# Designing a minibinder for a DUF1828 domain-containing protein

How does a small helical protein hold on to a surface rich in polar side chains? This site, on a DUF1828 domain-containing protein from Companilactobacillus, mixes exposed leucine and tyrosine with hydroxyls, amides and both kinds of charge. A binder must replace the water around these groups with suitable partners.

Target sequence: MDTVEMRKAYFEWLRENEKYTELSTNSIRIETPFLDNSLEHIVLYVTNDNPKIIITDNGRTLDNLETHGFTFKIGSPRYILLHSILKMFDLDIFDGEVHIECMEEDFPFAKQKILQGLIRINDLTFLNDVD

Starting binder, 73 residues: SFTQAEAGARLKSLQEVLKPENAGTATDEIIRQFQGLVAFYDRNAAAGQPDKDDPSAEDIKVLIKEAKKQLAR

The two are predicted to dock like this:
């Protein structure tokens, strides 16, 4: 087993399976190989908010959960876990969008934080419907 | 209404308006034109004939939010 070749194979796979598309001078779309609970690829958008950038899911995660009947009433177990996840990964919700704000040089870490957070938020569908 | 070539050309023209050197040129008409593209790309996707390189309706909505930010400034 060769550690150099294994690392190379994984990064080549990521590069081939992740697509960055410029939407405007100030925004890009990132198609990721990670899946949500609907088995669709998680898509991120990065927008310029000088001097920082914002990485957002454009509201898709919470909208999908609400469409499938998962609500976040204040004080419920789902609500408490949602906000614990947000705090754990330095995420915020604004206008229904899960997002993280960072300086451009911090993009790799911020991207990893929001990806992990979105996957954890998707897992809230595993909580039962009892109070 | 739009062919795919016409929609693509319109999108590029609208993206030009969003460039920093054109800041302050966004208008309610530019936002309405983006909204027309949302409807076109939604119908095109529903018809099952999207080009591989076509934007999604969600992509255009991000551009609409960008245009609204410029208009508010």
């Amino acid at each position: 087993m060769d550690t150099v070749e294994m690392r190379k194979a994984y990064f080549e796979w990521l590069r081939e399976n992740e697509k960055y598309t410029e939407l405007s001078t100030n925004s890009i779309r990132i198609e990721t190989p990670f899946l949500d609970n609907s088995l669709e690829h998680i898509v991120l958008y990065v927008t310029n908010d000088n001097p920082k950038i914002i990485i957002t899911d454009n509201g898709r995660t919470l909208d999908n959960l609400e469409t499938h009947g998962f609500t976040f009433k204040i004080g419920s177990p789902r609500y408490i876990l949602l906000h614990s996840i947000l705090k754990m990964f330095d995420l915020d919700i604004f206008d229904g969008e899960v997002h993280i704000e960072c300086m451009e040089e911090d993009f790799p870490f911020a991207k990893q934080k929001i990806l992990q957070g979105l996957i954890r938020i998707n897992d809230l569908t595993f909580l039962n419907d009892v109070d | 209404s739009f062919t795919q070539a016409e929609a693509g050309a319109r999108l590029k023209s609208l993206q030009e308006v969003l460039k920093p050197e054109n800041a302050g040129t966004a208008t309610d008409e530019i936002i309405r034109q983006f909204q027309g593209l949302v409807a076109f790309y939604d119908r095109n996707a529903a018809a099952g004939q999207p080009d591989k390189d076509d934007p999604s309706a969600e992509d255009i909505k991000v551009l609409i939010k960008e245009a609204k930010k410029q208009l508010a400034r």

All structures and outcomes here are computed, reflecting a model's assessment of each interface and no measurement.

At the start, the binder's third helix supplies most contacts, including packing against target Leu23 and Tyr45 and salt bridges to target Arg29 and Glu97. Each variant is built on the reference, the best design so far.

## V62Y+L63Q

The binder with V62Y+L63Q is a weaker predicted hit than the reference. In the starting third helix, Val62 packs against target Leu23 and Tyr45, and Leu63 also meets Leu23. The variant cannot be placed reliably on the target. A bulky ring may crowd this patch, or a polar amide may cover it poorly. Both changes are dropped.

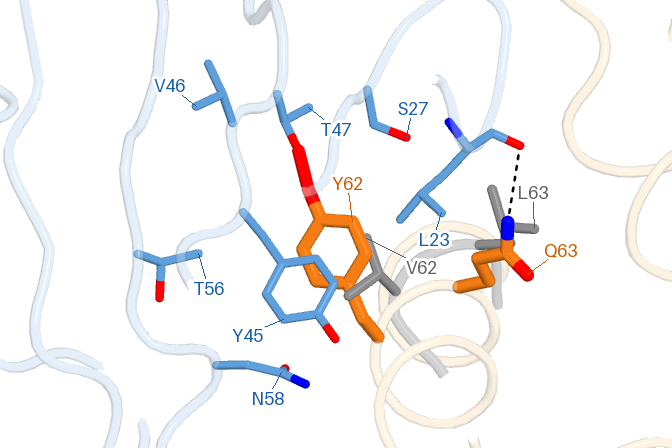
V62Y+L63Q near target Leu23 and Tyr45, with old side chains gray, new ones orange and target residues blue. Only one of the repeated predictions is pictured each time, with dashes for its possible hydrogen bonds; the description keeps to bonds found in a majority of the models.

## D54N+P55R

Predicted binding after D54N+P55R is better than that of the reference. Neither original residue, where a loop enters the third helix, has a lasting target contact. Asn54 now makes a backbone hydrogen bond to target Arg29 and a hydrogen bond to target Glu31, while Arg55 grazes Arg29. Replacing an acid with an amide plausibly eases the approach to Glu31, though either change could be responsible. Both enter the reference.

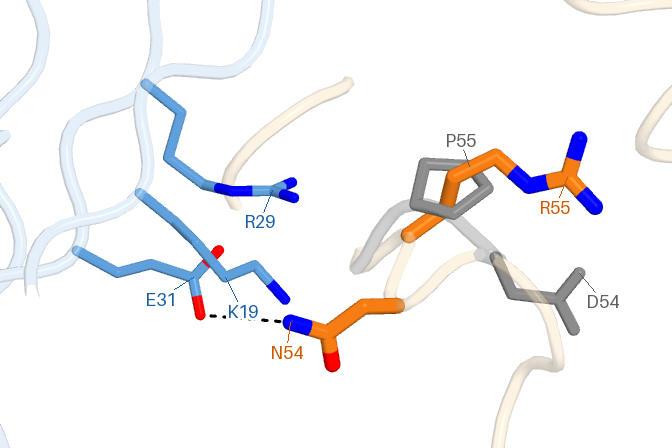
D54N+P55R beside target Arg29 and Glu31.

## L18N

The binding call for L18N is a predicted loss. Leu18, in the first helix, only brushes target Ser24 and Asn26, and Asn18 only brushes Thr25. However, binder Pro20 stops packing on target Thr25, and binder Glu66 loses its hydrogen bond to target Asn26. The leucine may help position its neighbours, and it stays.

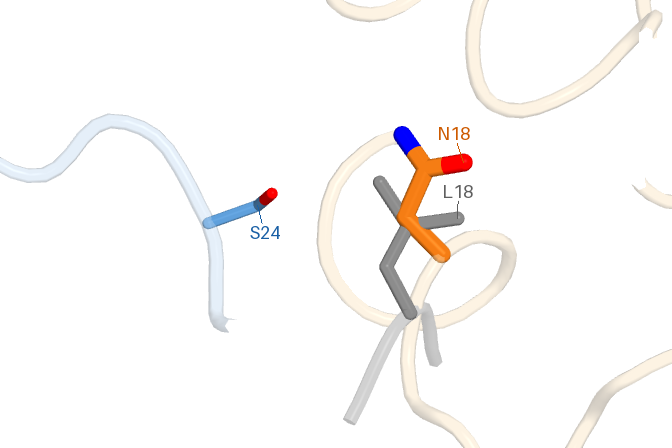
L18N near target Ser24.

## Q15L+S56W+L63I

Q15L+S56W+L63I seems to diminish predicted affinity, and no dependable pose emerges. In the reference, binder Gln15 hydrogen bonds to the backbone of target Leu23, Leu63 packs on that residue, and Ser56 skims target Tyr45. Leucine's side chain cannot make that bond, tryptophan needs far more room, and isoleucine branches closer to the helix. Any could matter, and none is kept.

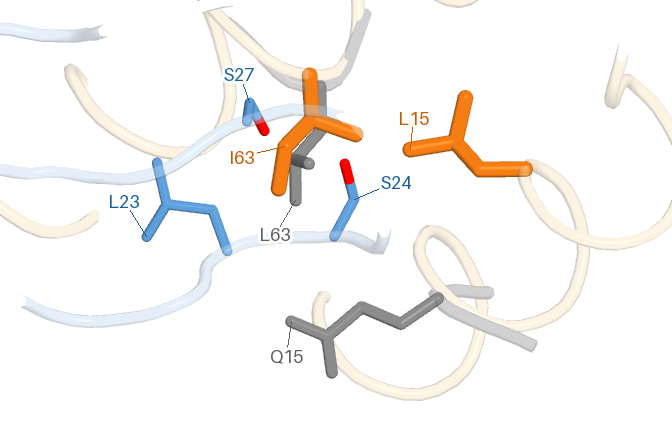
Q15L and L63I near target Leu23, Ser24 and Ser27.

## K19L+Q49M

The binder with K19L+Q49M is predicted to be a comparable hit to the reference. Position 19, in the first helix, grazes target Thr25 as either lysine or leucine, and loop position 49 has no persistent contact either way. The added hydrophobic surface apparently finds little to cover, so the reference stands.

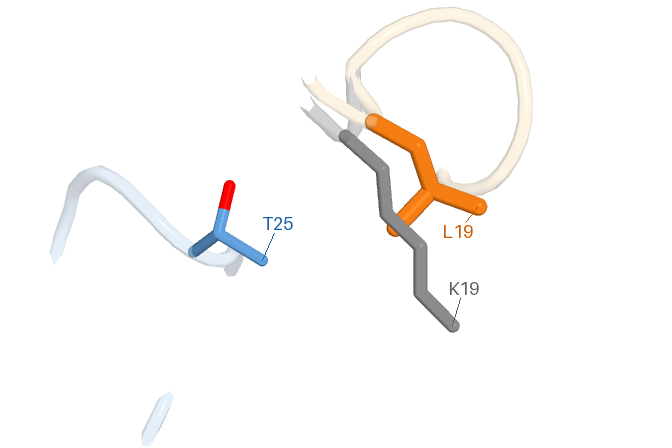
K19L beside target Thr25.

## D53N+K65R

After D53N+K65R, predicted binding is worse than that of the reference. In the third helix, Arg65 preserves the lysine's hydrogen bond to target Asn58 and salt bridge to Glu97. Loop residue 53 loses its faint contact with target Arg29. Binder Arg55 gains packing on target Glu31, but binder Asn54 loses both its bonds and Glu66 loses its bond to target Asn26. These indirect losses may explain the decline, and the pair is discarded.

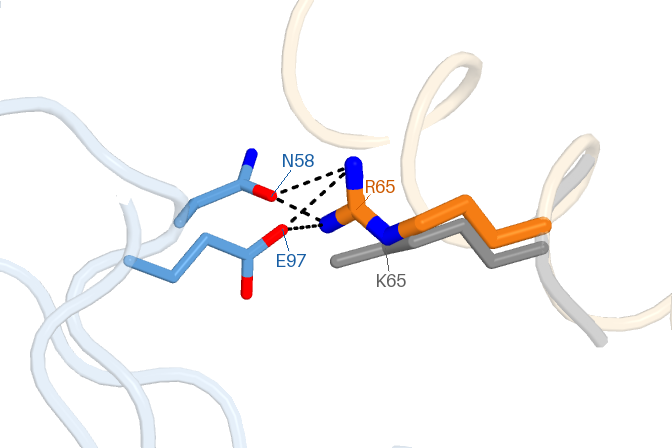
K65R beside target Asn58 and Glu97.

## E58I+K69N

For E58I+K69N, the computed binding call is a loss, with no trustworthy pose. In the reference's third helix, Glu58 hydrogen bonds to target Asn58 through both backbone and side chain, and Lys69 pairs with target Asp49. Isoleucine has no polar side-chain group, and asparagine is short and uncharged, so two polar anchors are probably weakened together. Neither change is retained.

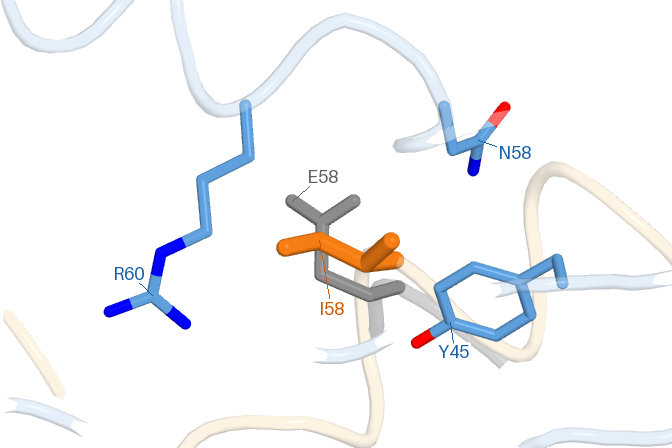
E58I near target Tyr45, Asn58 and Arg60.

## S56I+V62S

S56I+V62S appears to lower affinity in the model. Ile56 loses the serine's light touch on target Tyr45, while Ser62 trades packing on target Leu23 and Tyr45 for a hydrogen bond to Asn58. Binder Glu58 and Asp59 gain contacts with Tyr45, but binder Gln15 and Asn54 lose their bonds, and binder Asp51 approaches the like-charged target Glu40. The new contacts seem poor compensation, and the reference is unchanged.

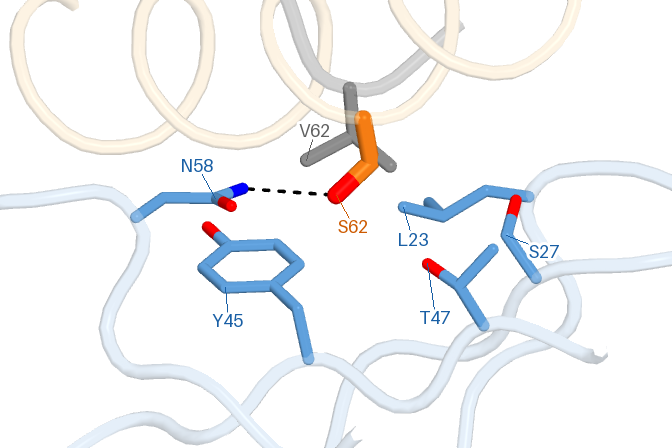
V62S among target Leu23, Tyr45 and Asn58.

## E21L+R43E+E58Q

The binder with E21L+R43E+E58Q is a stronger predicted hit than the reference. Positions 21 and 43, in the first and second helices, have no steady target contact before or after, and Gln58 keeps the glutamate's bonds to target Asn58.

The pose shifts, however. Binder Asn22 now hydrogen bonds to target Thr25, and target Arg60 gains a backbone hydrogen bond from binder Lys52 and a salt bridge from Asp53. Binder Pro20's packing and Asn54's bonds disappear. The new placement probably accounts for the gain, but no single change can be credited. All three carry forward.

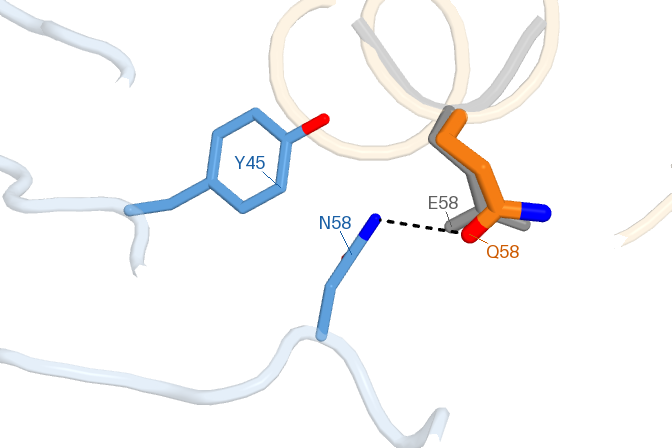
E58Q beside target Tyr45 and Asn58.

## P50Y

Modelled binding after P50Y is better than that of the reference. Neither proline nor tyrosine at this loop position contacts the target consistently, so contacts do not explain the gain. Removing proline's backbone constraint might help the loop settle. Tyr50 joins the reference.

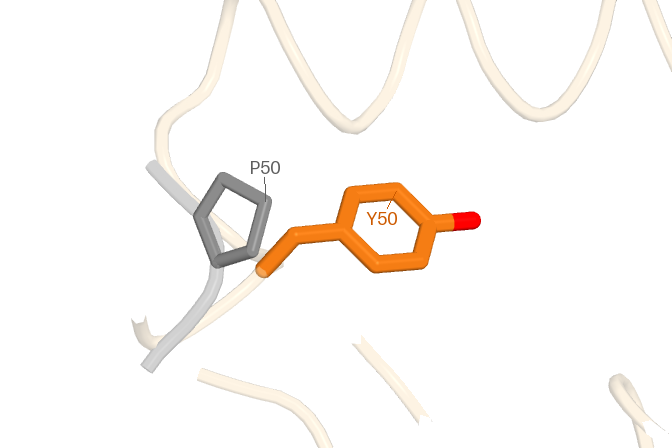
P50Y, with no target residue close enough to draw.

## D59F+K61R

The binding call for D59F+K61R is a large predicted loss, and the model finds no reliable placement. In the reference's third helix, Asp59 packs on target Leu23, forms a salt bridge with Arg29 and hydrogen bonds to Tyr45. Binder Lys61 packs on target Asn58 and bonds to its backbone. Phenylalanine can replace neither of the aspartate's polar interactions, making it the likelier culprit, although Arg61 is not tested alone. Both are rejected.

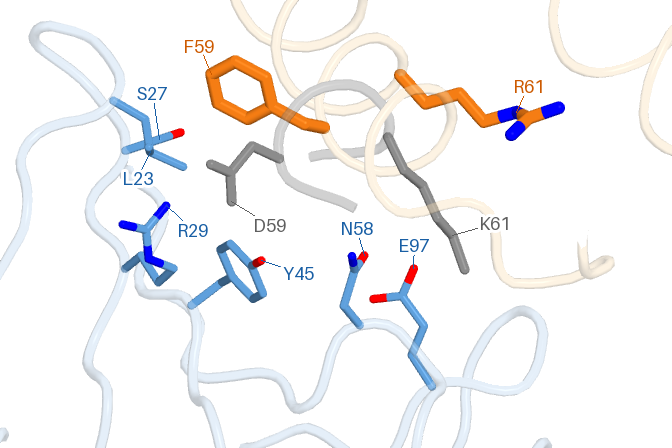
D59F+K61R laid onto the earlier design's pose, near target Leu23, Arg29, Tyr45 and Asn58.

## N22S+Q58E

N22S+Q58E seems to diminish predicted affinity sharply. In the first helix, Asn22 hydrogen bonds to target Thr25 and Asn26, which the shorter serine merely grazes. Binder Glu58 keeps only the backbone bond to target Asn58. New links from binder Lys52 to target Asp63 and binder Glu66 to target Asn26 do not compensate. Glutamate made both bonds in the earlier pose, so its suitability may depend on placement. Both amides stay.

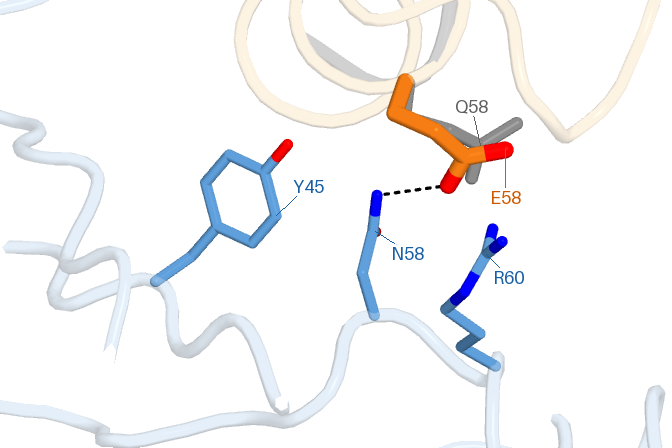
Q58E near target Tyr45, Asn58 and Arg60.

## K52Y+D53E+E66Q

With K52Y+D53E+E66Q, the binder is a weaker predicted hit than the reference. Tyr52 packs on target Gly59, Arg60 and Asp63, removing a like-charge encounter with Arg60 but also the lysine's bonds to Arg60 and Asn64. Glu53 preserves the salt bridge to Arg60.

Binder Gln66 still packs on target Asn26, but exchanges bonds to Ser24 and Ser27 for packing on Thr47 and a bond to the Asn48 backbone. Binder Lys61 gains a salt bridge to target Glu97. The lost hydrogen bonds may outweigh these additions, and the variant is set aside.

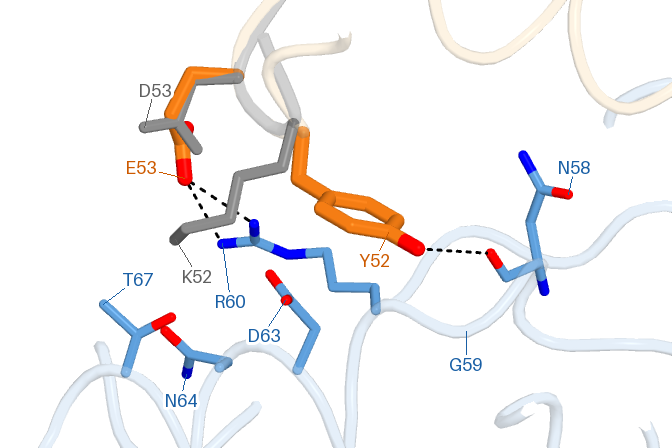
K52Y+D53E near target Gly59, Arg60, Asp63 and Asn64.

## A7L+F34G

Binding after A7L+F34G is predicted to be better than that of the reference. These positions, in the first and second helices, make no lasting target contact in either form, but binder Arg55 gains packing on target Glu31. The helices may settle differently, though the contacts offer little explanation. Both changes are adopted.

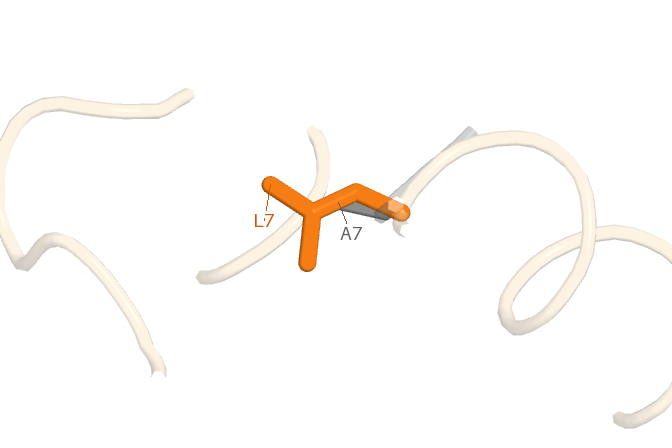
A7L, with no target residue close enough to draw.

## R55M

The predicted binding call for R55M is essentially no change. Binder Arg55 packs on target Arg29 and Glu31, repelled by the first and salt-bridged to the second. Methionine keeps the packing without either charge interaction, suggesting that the two roughly cancel. The reference keeps arginine.

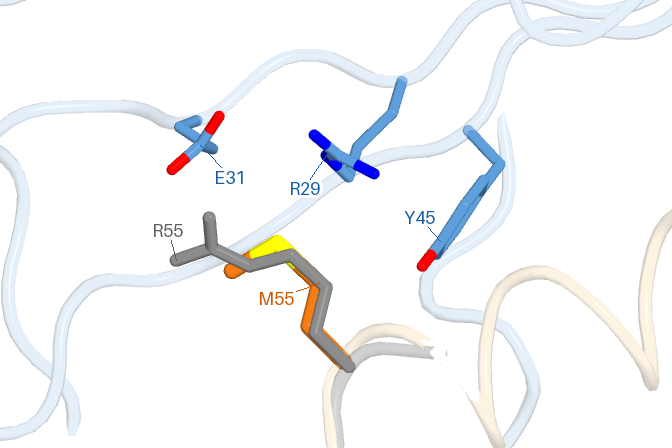
R55M beside target Arg29 and Glu31.

## K19L+Y50F+R55Q

K19L+Y50F+R55Q seems to leave predicted affinity intact. Leu19 gains only a glancing contact with target Thr25, and Phe50, like tyrosine, has no steady contact. Gln55 packs on target Arg29 but loses Glu31. This again suggests that the charge at binder position 55 is dispensable. The reference stands.

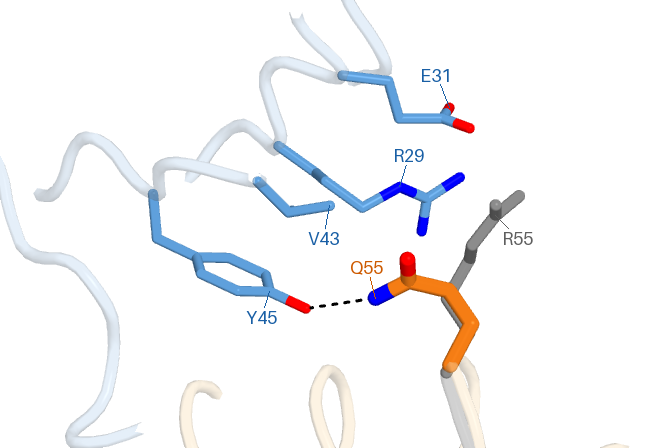
R55Q near target Arg29 and Glu31.

## What this target wants from a binder

The best design is the A7L+F34G variant, which altogether carries A7L+E21L+F34G+R43E+P50Y+D54N+P55R+E58Q. Its interface is confidently modelled, and its predicted binding is far better than at the start.

Final sequence: SFTQAELGARLKSLQEVLKPLNAGTATDEIIRQGQGLVAFYDENAAAGQYDKDNRSAQDIKVLIKEAKKQLAR

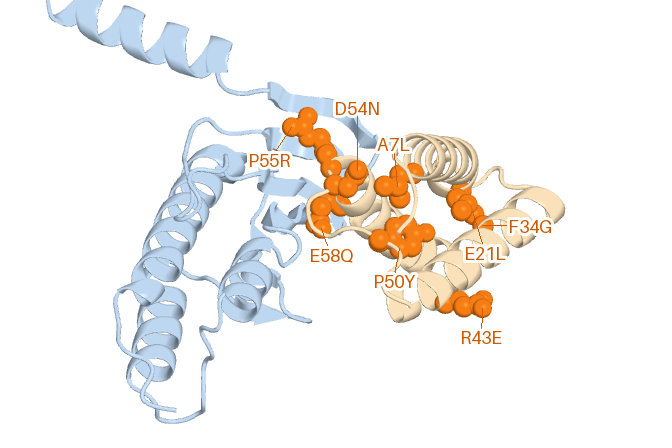
The final complex, with the target pale blue, the binder pale orange and side chains that differ from the start as orange spheres.

The predictions favor a compact hydrophobic centre ringed by polar partners. Binder Val62 packs on target Tyr45 and Asn58, and Leu63 covers target Leu23. Beside them, a short acid at binder position 59 serves both target Arg29 and Tyr45.

Around this centre, the favored binder has amides at 15, 22 and 58, bonding respectively to the target's Leu23 backbone, Thr25 and Asn26, and Asn58. Binder Glu66 engages target Ser24 and Ser27, while lysines at 61, 65 and 69 meet target Asn58, Glu97 and Asp49. The binder's Lys52 backbone and Asp53 side chain hold target Arg60. Position 55 tolerates several long side chains.

The predictions argue against bulky or polar replacements in the centre, removing the acid at 59, shortening Asn22 and making Leu18 polar. Most of these warnings rest on combined changes, so they describe tendencies. Positions without direct contacts, such as 50, also deserve attention, since they can alter predicted binding.